# Tuning a nanobody against an anti-sigma factor antagonist

The target is an anti-sigma factor antagonist from Oceanospirillales, possibly a single domain of the full protein, and the binder is a nanobody (VHH). Every structure and every shift in binding described here comes from computation, not experiment.

Target sequence: MALELYLEEYHELAVITLEGALLASNADYLQNAVTLLLEDGYSRIVIDCEDLISMNSDGLAVLSDLVRELSSRESEGRLVLCNVSTRIRGLIHLSGLDQFLETVSGKNHAIDRVMH

Starting nanobody: EVQLVESGGGLVQPGGSLRLSCAASGRTALLKIMAWFRQAPGQEREFVAGINAVQLETLYADSVRGRFTNSRDNSKNTLYLQMNSLRAEDTAVYYCAAMRYRRNVRPFDASDYDYWGQGTLVTVSS

In silico complex, binder last:
Amino acid sequence: MALELYLEEYHELAVITLEGALLASNADYLQNAVTLLLEDGYSRIVIDCEDLISMNSDGLAVLSDLVRELSSRESEGRLVLCNVSTRIRGLIHLSGLDQFLETVSGKNHAIDRVMH
Amino acid sequence: EVQLVESGGGLVQPGGSLRLSCAASGRTALLKIMAWFRQAPGQEREFVAGINAVQLETLYADSVRGRFTNSRDNSKNTLYLQMNSLRAEDTAVYYCAAMRYRRNVRPFDASDYDYWGQGTLVTVSS
């Protein structure tokens, strides 16, 4: 199963919608896309998981690495997940990443969250 | 706020070669596909070659496959088109174009491209 990305911008933030599966074989796609956004000055990122069917531990590791990168003083950035399925939320919990991976219920809430 | 600037056009004899360049600047992280289109007098713009900006996968029109090579500098936002075995029917203004990430994209359709360069003329003549 492949991963597709869809990007929207709202002034100074970017929303990345994930479609498909986030796995070791495709995790670099997401990481590279976010890296390019950071280089262009987007430091407020929303990851919309509504169309994300599955994710494994390698995919989760990429998300946590991105959060750590955005939390550094250089970026002063923020990454928020939204529309996270119960299964994926369980994976986050079992991996001990609840405090690192901020989640909210919907895309509009996530946009408000990164802006404030 | 993406700007595309083509260069490298010129006059060349049939069977010759030419290399086009397209320098991209601005908010280039938003680009999914960069492509070359061409337009001959009295014709509509036609797709020549496209490349995914992140994964670097390439796509060619049947008329140029095997003769043209599309590539991108991984460290820069520059798209190249190497044109070999040029023919008279390749004479056209060549445009660099770029498309944002969105659903239901049509890579061959000029109307789906958000940003365009000014064009560079390629003339293939004896």

Residues are numbered sequentially along each chain, not by an antibody scheme.

The starting design sits across a helical face of the target and the neighboring strands. In CDR1, the binder's A29 rests against target L36, L37 and D40, and the backbone at binder T28 and A29 hydrogen bonds to D40. Binder L30 touches target E9, while binder R27 and K32 form salt bridges with target E9 and E4, respectively. In CDR2, binder V54 and Q55 lean on target Y29. In CDR3, binder Y101 lies along target L5, Y6 and L7, and binder R103 reaches target Y6 and D51.

Each trial alters the nanobody and is compared with the running best, initially the starting design.

## Trial 1: R103Y

R103Y ranks lower than the starting design. The CDR3 arginine lies against target Y6 and forms a salt bridge with target D51, whereas the tyrosine variant cannot be placed reliably. Tyrosine could in principle stack with Y6, but it has no positive charge to offer the aspartate, which may explain the loss.

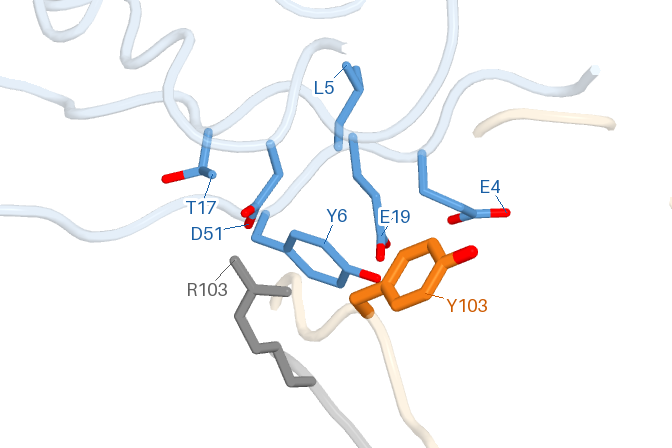
R103Y is overlaid on the earlier pose near target Y6, E19 and D51, with the old side chain in gray, the new one in orange and target residues in blue. Each close-up shows one of several predicted models, with close polar atoms joined by dashes; the text follows the consensus of the predictions, so the two can differ.

## Trial 2: A29K

A29K gives a predicted loss. The CDR1 alanine sits against the target helix at L36, L37 and D40, close enough for a backbone hydrogen bond to D40. Lysine might seem a good partner for that aspartate, yet no dependable pose emerges. A long side chain probably does not fit where the loop comes so close.

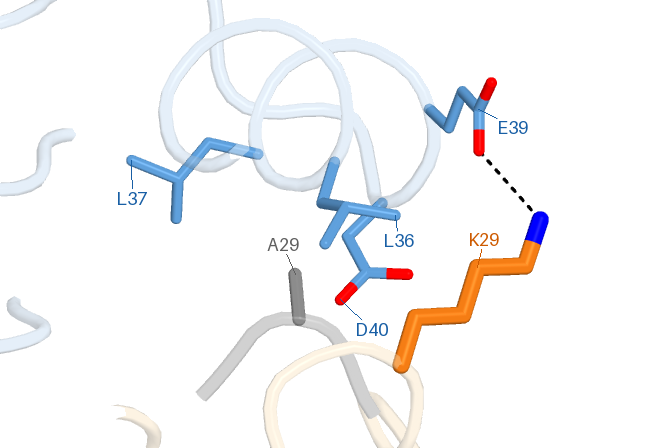
A29K is shown beside target L36, L37, E39 and D40.

## Trial 3: R102S

R102S is computed to be unfavorable. This CDR3 arginine only grazes target Y6, but with serine the binding arrangement becomes uncertain. So light a contact does not explain the result, although length or charge here could matter to the loop itself.

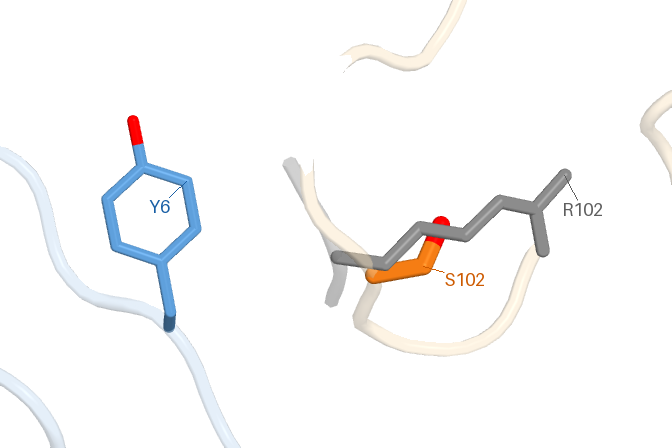
R102S is shown with target Y6.

## Trial 4: I33V

I33V is predicted to be harmful. Binder I33, in CDR1, has no lasting contact with the target, yet shortening it by one carbon leaves the complex without a clear pose. One possibility is that isoleucine supports the loop from within the nanobody.

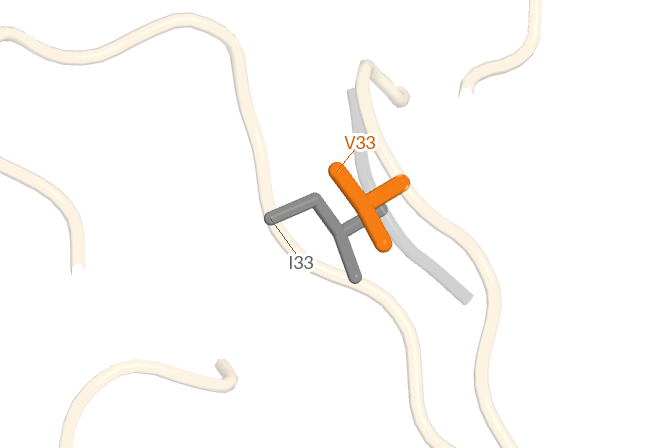
I33V is shown with no target residue near enough to draw.

## Trial 5: A29M

A29M ranks below the running best. Methionine is chemically suited to target L36 and L37, which the alanine touches, but this variant also lacks a trustworthy pose. Since both a charged and a nonpolar long side chain lose here, size is the likely problem.

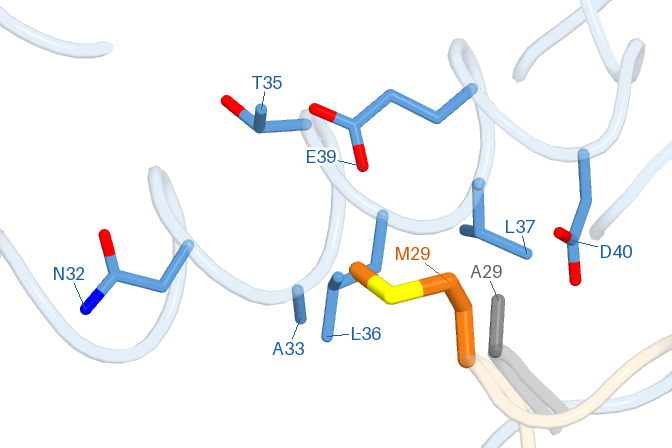
A29M is superimposed on the earlier pose beside target L36, L37 and D40.

## Trial 6: L30F

L30F brings a predicted loss. The CDR1 leucine contacts target E9, and with phenylalanine the nanobody's placement is unresolved. A broad, rigid ring may be the wrong shape for the available space.

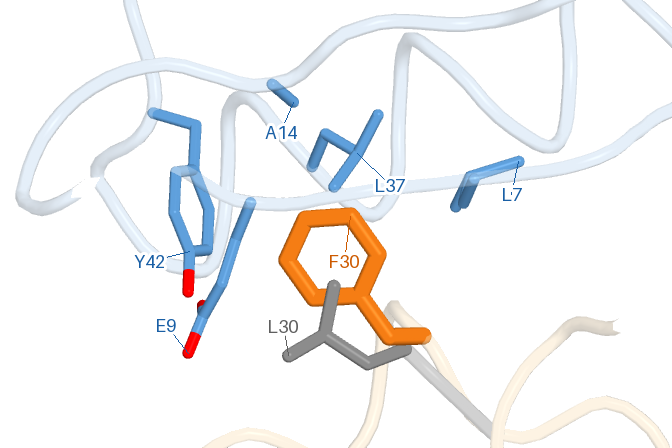
L30F is laid over the earlier pose among target L7, E9, L37 and Y42.

## Trial 7: L30M

L30M is computed to be favorable and becomes the running best. Where leucine touches only target E9, methionine also reaches target L7, E8, L37 and Y42, spanning strand and helix. Its slender, flexible chain probably enters a largely nonpolar space that branched leucine and rigid phenylalanine fit less well. Similar hydrophobicity does not make side chains interchangeable.

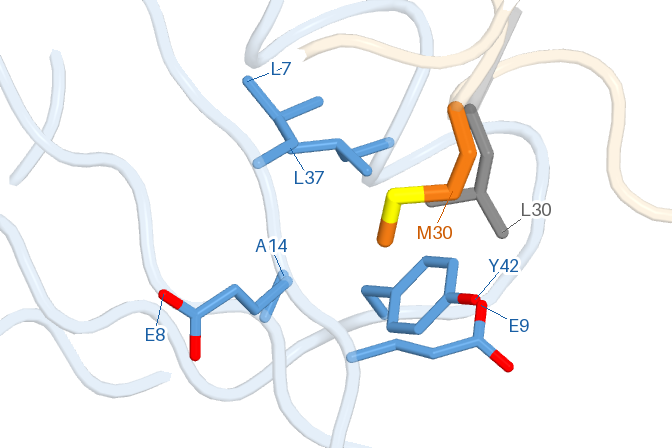
L30M is shown among target L7, E8, E9, A14, L37 and Y42.

## Trial 8: R102K

R102K yields a large predicted gain and joins L30M in the running best. Lysine, like arginine, merely brushes target Y6. The new contact appears next door, where binder Y101 now also meets target Y29. Lysine retains the charge and much of the length that serine lacks, and its smaller tip may let CDR3 settle differently. That is an inference, since its own contacts do not account for the gain.

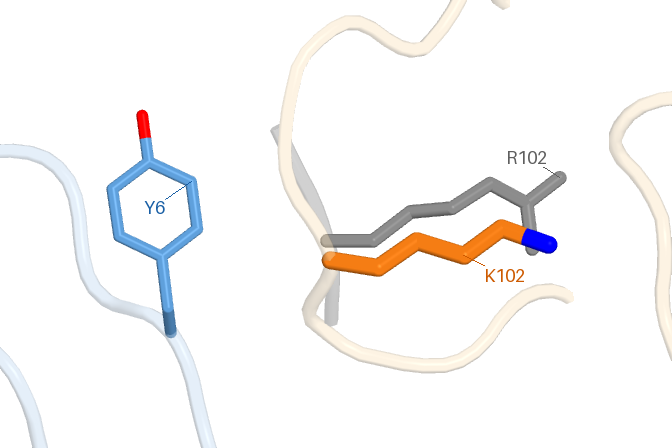
R102K is shown next to target Y6.

## Trial 9: Y101F

Y101F ranks far lower than the running best. Phenylalanine lies against the same target residues as tyrosine, namely L5, Y6, L7 and Y29, so the contacts do not explain the drop. The only chemical difference is the missing hydroxyl, which suggests that this group matters even though no partner for it is identified.

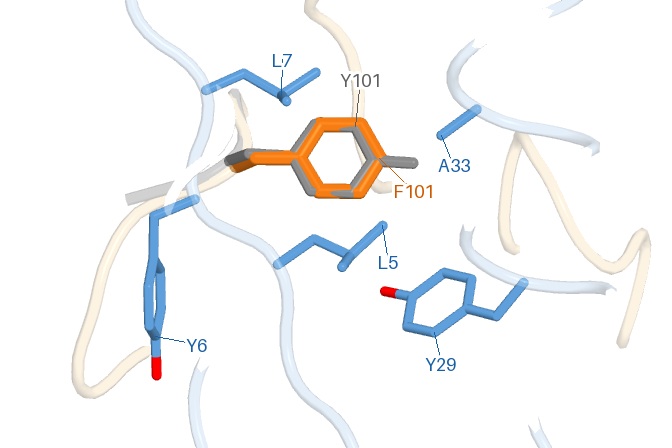
Y101F is shown against target L5, Y6, L7, Y29 and A33.

## Trial 10: Y101R

Y101R causes a large predicted loss. The tyrosine's packing between the target's L5 to L7 strand and Y29 gives way to a complex with no convincing pose. A flexible, charged side chain is probably a poor match for this mostly nonpolar surface. With the previous trial, this points to a need for both the ring and its hydroxyl.

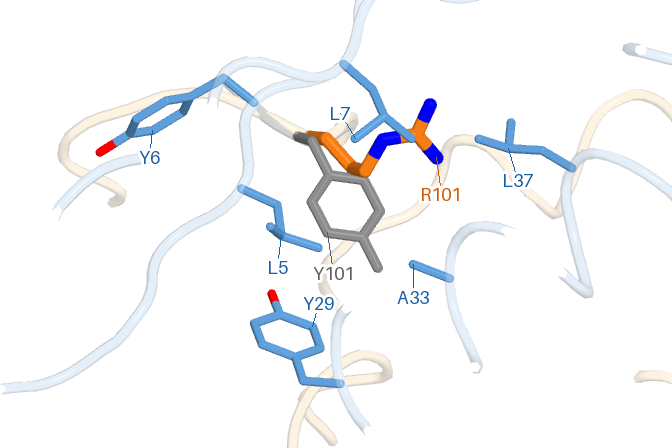
Y101R is overlaid on the earlier pose near target L5, Y6, L7 and Y29.

## Trial 11: N52E+M99L

N52E+M99L is predicted to be helpful, and both changes enter the running best. Neither binder position, 52 in CDR2 or 99 in CDR3, touches the target consistently before or after. The gain may be indirect, perhaps through loop shape. Because the changes arrive together, neither can be credited alone.

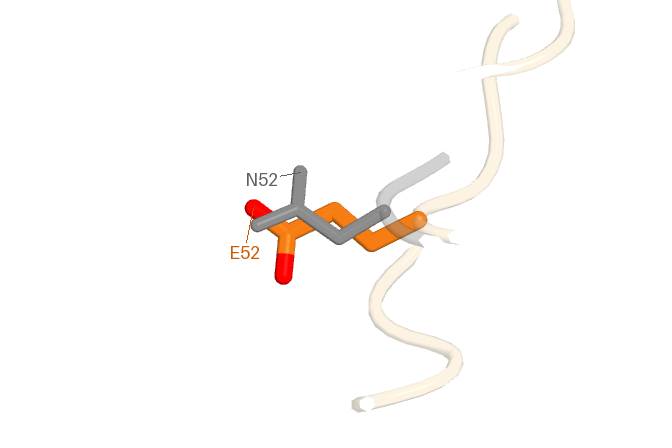
N52E is shown without target residues, as none is close enough to draw.

## Trial 12: Q55A

Q55A is predicted to be harmless, ranking about level with the running best, and is not carried forward. Alanine keeps the glutamine's CDR2 contact with target Y29, while binder E52 now rests against that tyrosine and hydrogen bonds to it. The glutamine's amide thus seems dispensable, possibly because E52 compensates.

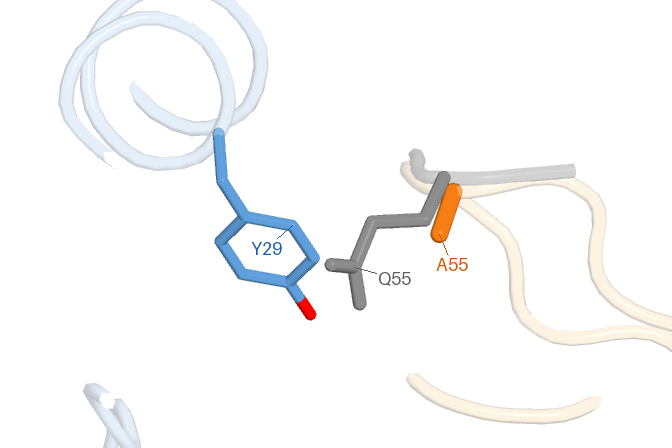
Q55A is shown beside target Y29.

## Trial 13: G26N

G26N is computed to be strongly unfavorable. The CDR1 glycine makes only glancing contact with target D40, and the asparagine variant has no well-defined pose. Glycine allows tight turns and close approaches, so a side chain here may disturb the nearby stretch of loop whose backbone bonds to D40.

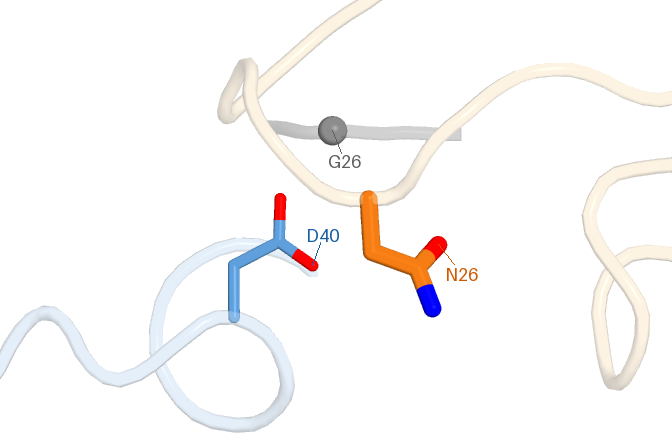
G26N is placed on the earlier pose near target D40.

## Trial 14: R103K

R103K ranks lower. In the running best, the arginine forms salt bridges with target E19 as well as D51. Lysine stays against target Y6 but loses these bridges. Charge alone appears insufficient: arginine's longer reach and broad guanidinium group probably let it span the acids in a way that neither lysine nor tyrosine can.

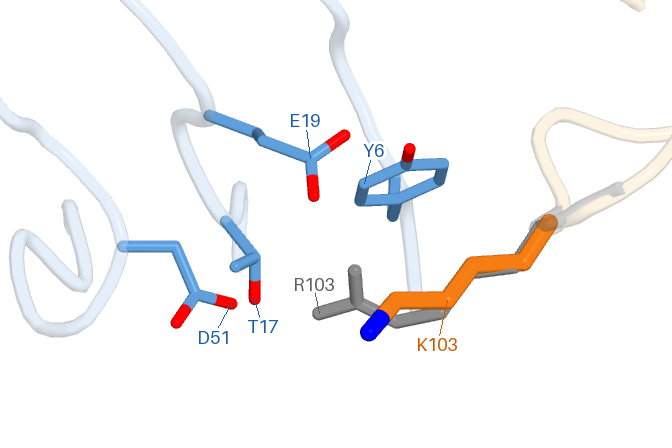
R103K is shown with target Y6, T17, E19 and D51.

## Trial 15: R27Q

R27Q results in a predicted loss. In the running best, this CDR1 arginine hydrogen bonds to the backbone of target H11 and to target Y42, against which it also packs. Glutamine only skims target E9, D40 and Y42. It can donate hydrogen bonds too, but is probably too short to make these ones.

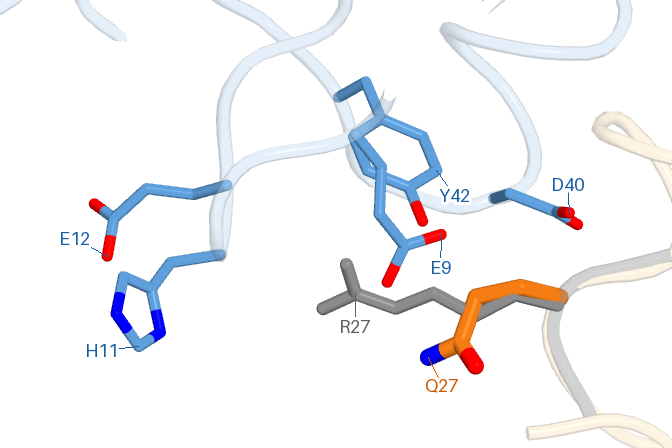
R27Q is shown near target E9, H11, E12, D40 and Y42.

## The final design

The best design overall carries L30M+N52E+M99L+R102K. It ranks far higher than the start in predicted binding, and its interface is modelled with confidence.

Final nanobody: EVQLVESGGGLVQPGGSLRLSCAASGRTAMLKIMAWFRQAPGQEREFVAGIEAVQLETLYADSVRGRFTNSRDNSKNTLYLQMNSLRAEDTAVYYCAALRYKRNVRPFDASDYDYWGQGTLVTVSS

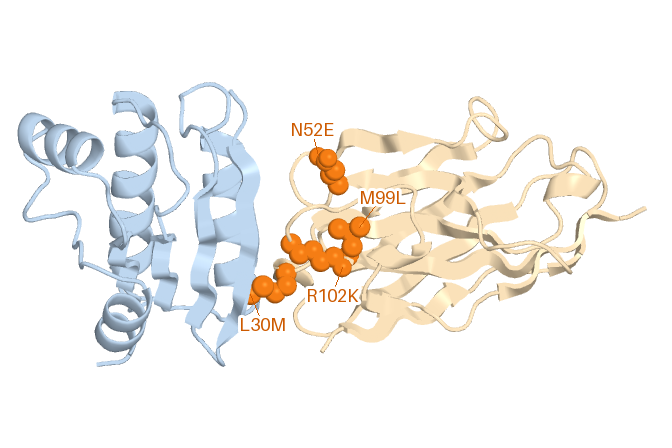
The final complex shows the target in pale blue and the binder in pale orange, with side chains that differ from the start as orange spheres.

## What this target wants from a binder

The predictions favor a CDR1 that hugs the target helix. That means glycine at binder position 26, a small alanine at 29, and a backbone at 28 and 29 able to bond to target D40. Binder position 30 does best with flexible methionine reaching target L7, L37 and Y42, and position 27 with arginine reaching the target's H11 and Y42 loops.

In CDR3, they favor tyrosine at 101, packed against target L5 to L7 and Y29 and joined to L7 by a hydrogen bond between backbones. Arginine suits 103, facing target E19 and D51. Lysine is preferred at 102, as is the binder pair E52 and L99, although these make little or no direct contact. Binder K32, paired with target E4, and binder V54, against target Y29 and A33, also contribute contacts but are untested. Binder position 55 tolerates alanine.

The predictions argue against long side chains at binder position 29, phenylalanine at 30, and trimming binder I33 to valine or position 102 to serine. The largest computed losses come from replacing binder G26 or Y101. Even conservative changes deserve individual testing, since arginine to lysine is predicted to help greatly at 102 and to hurt at 103.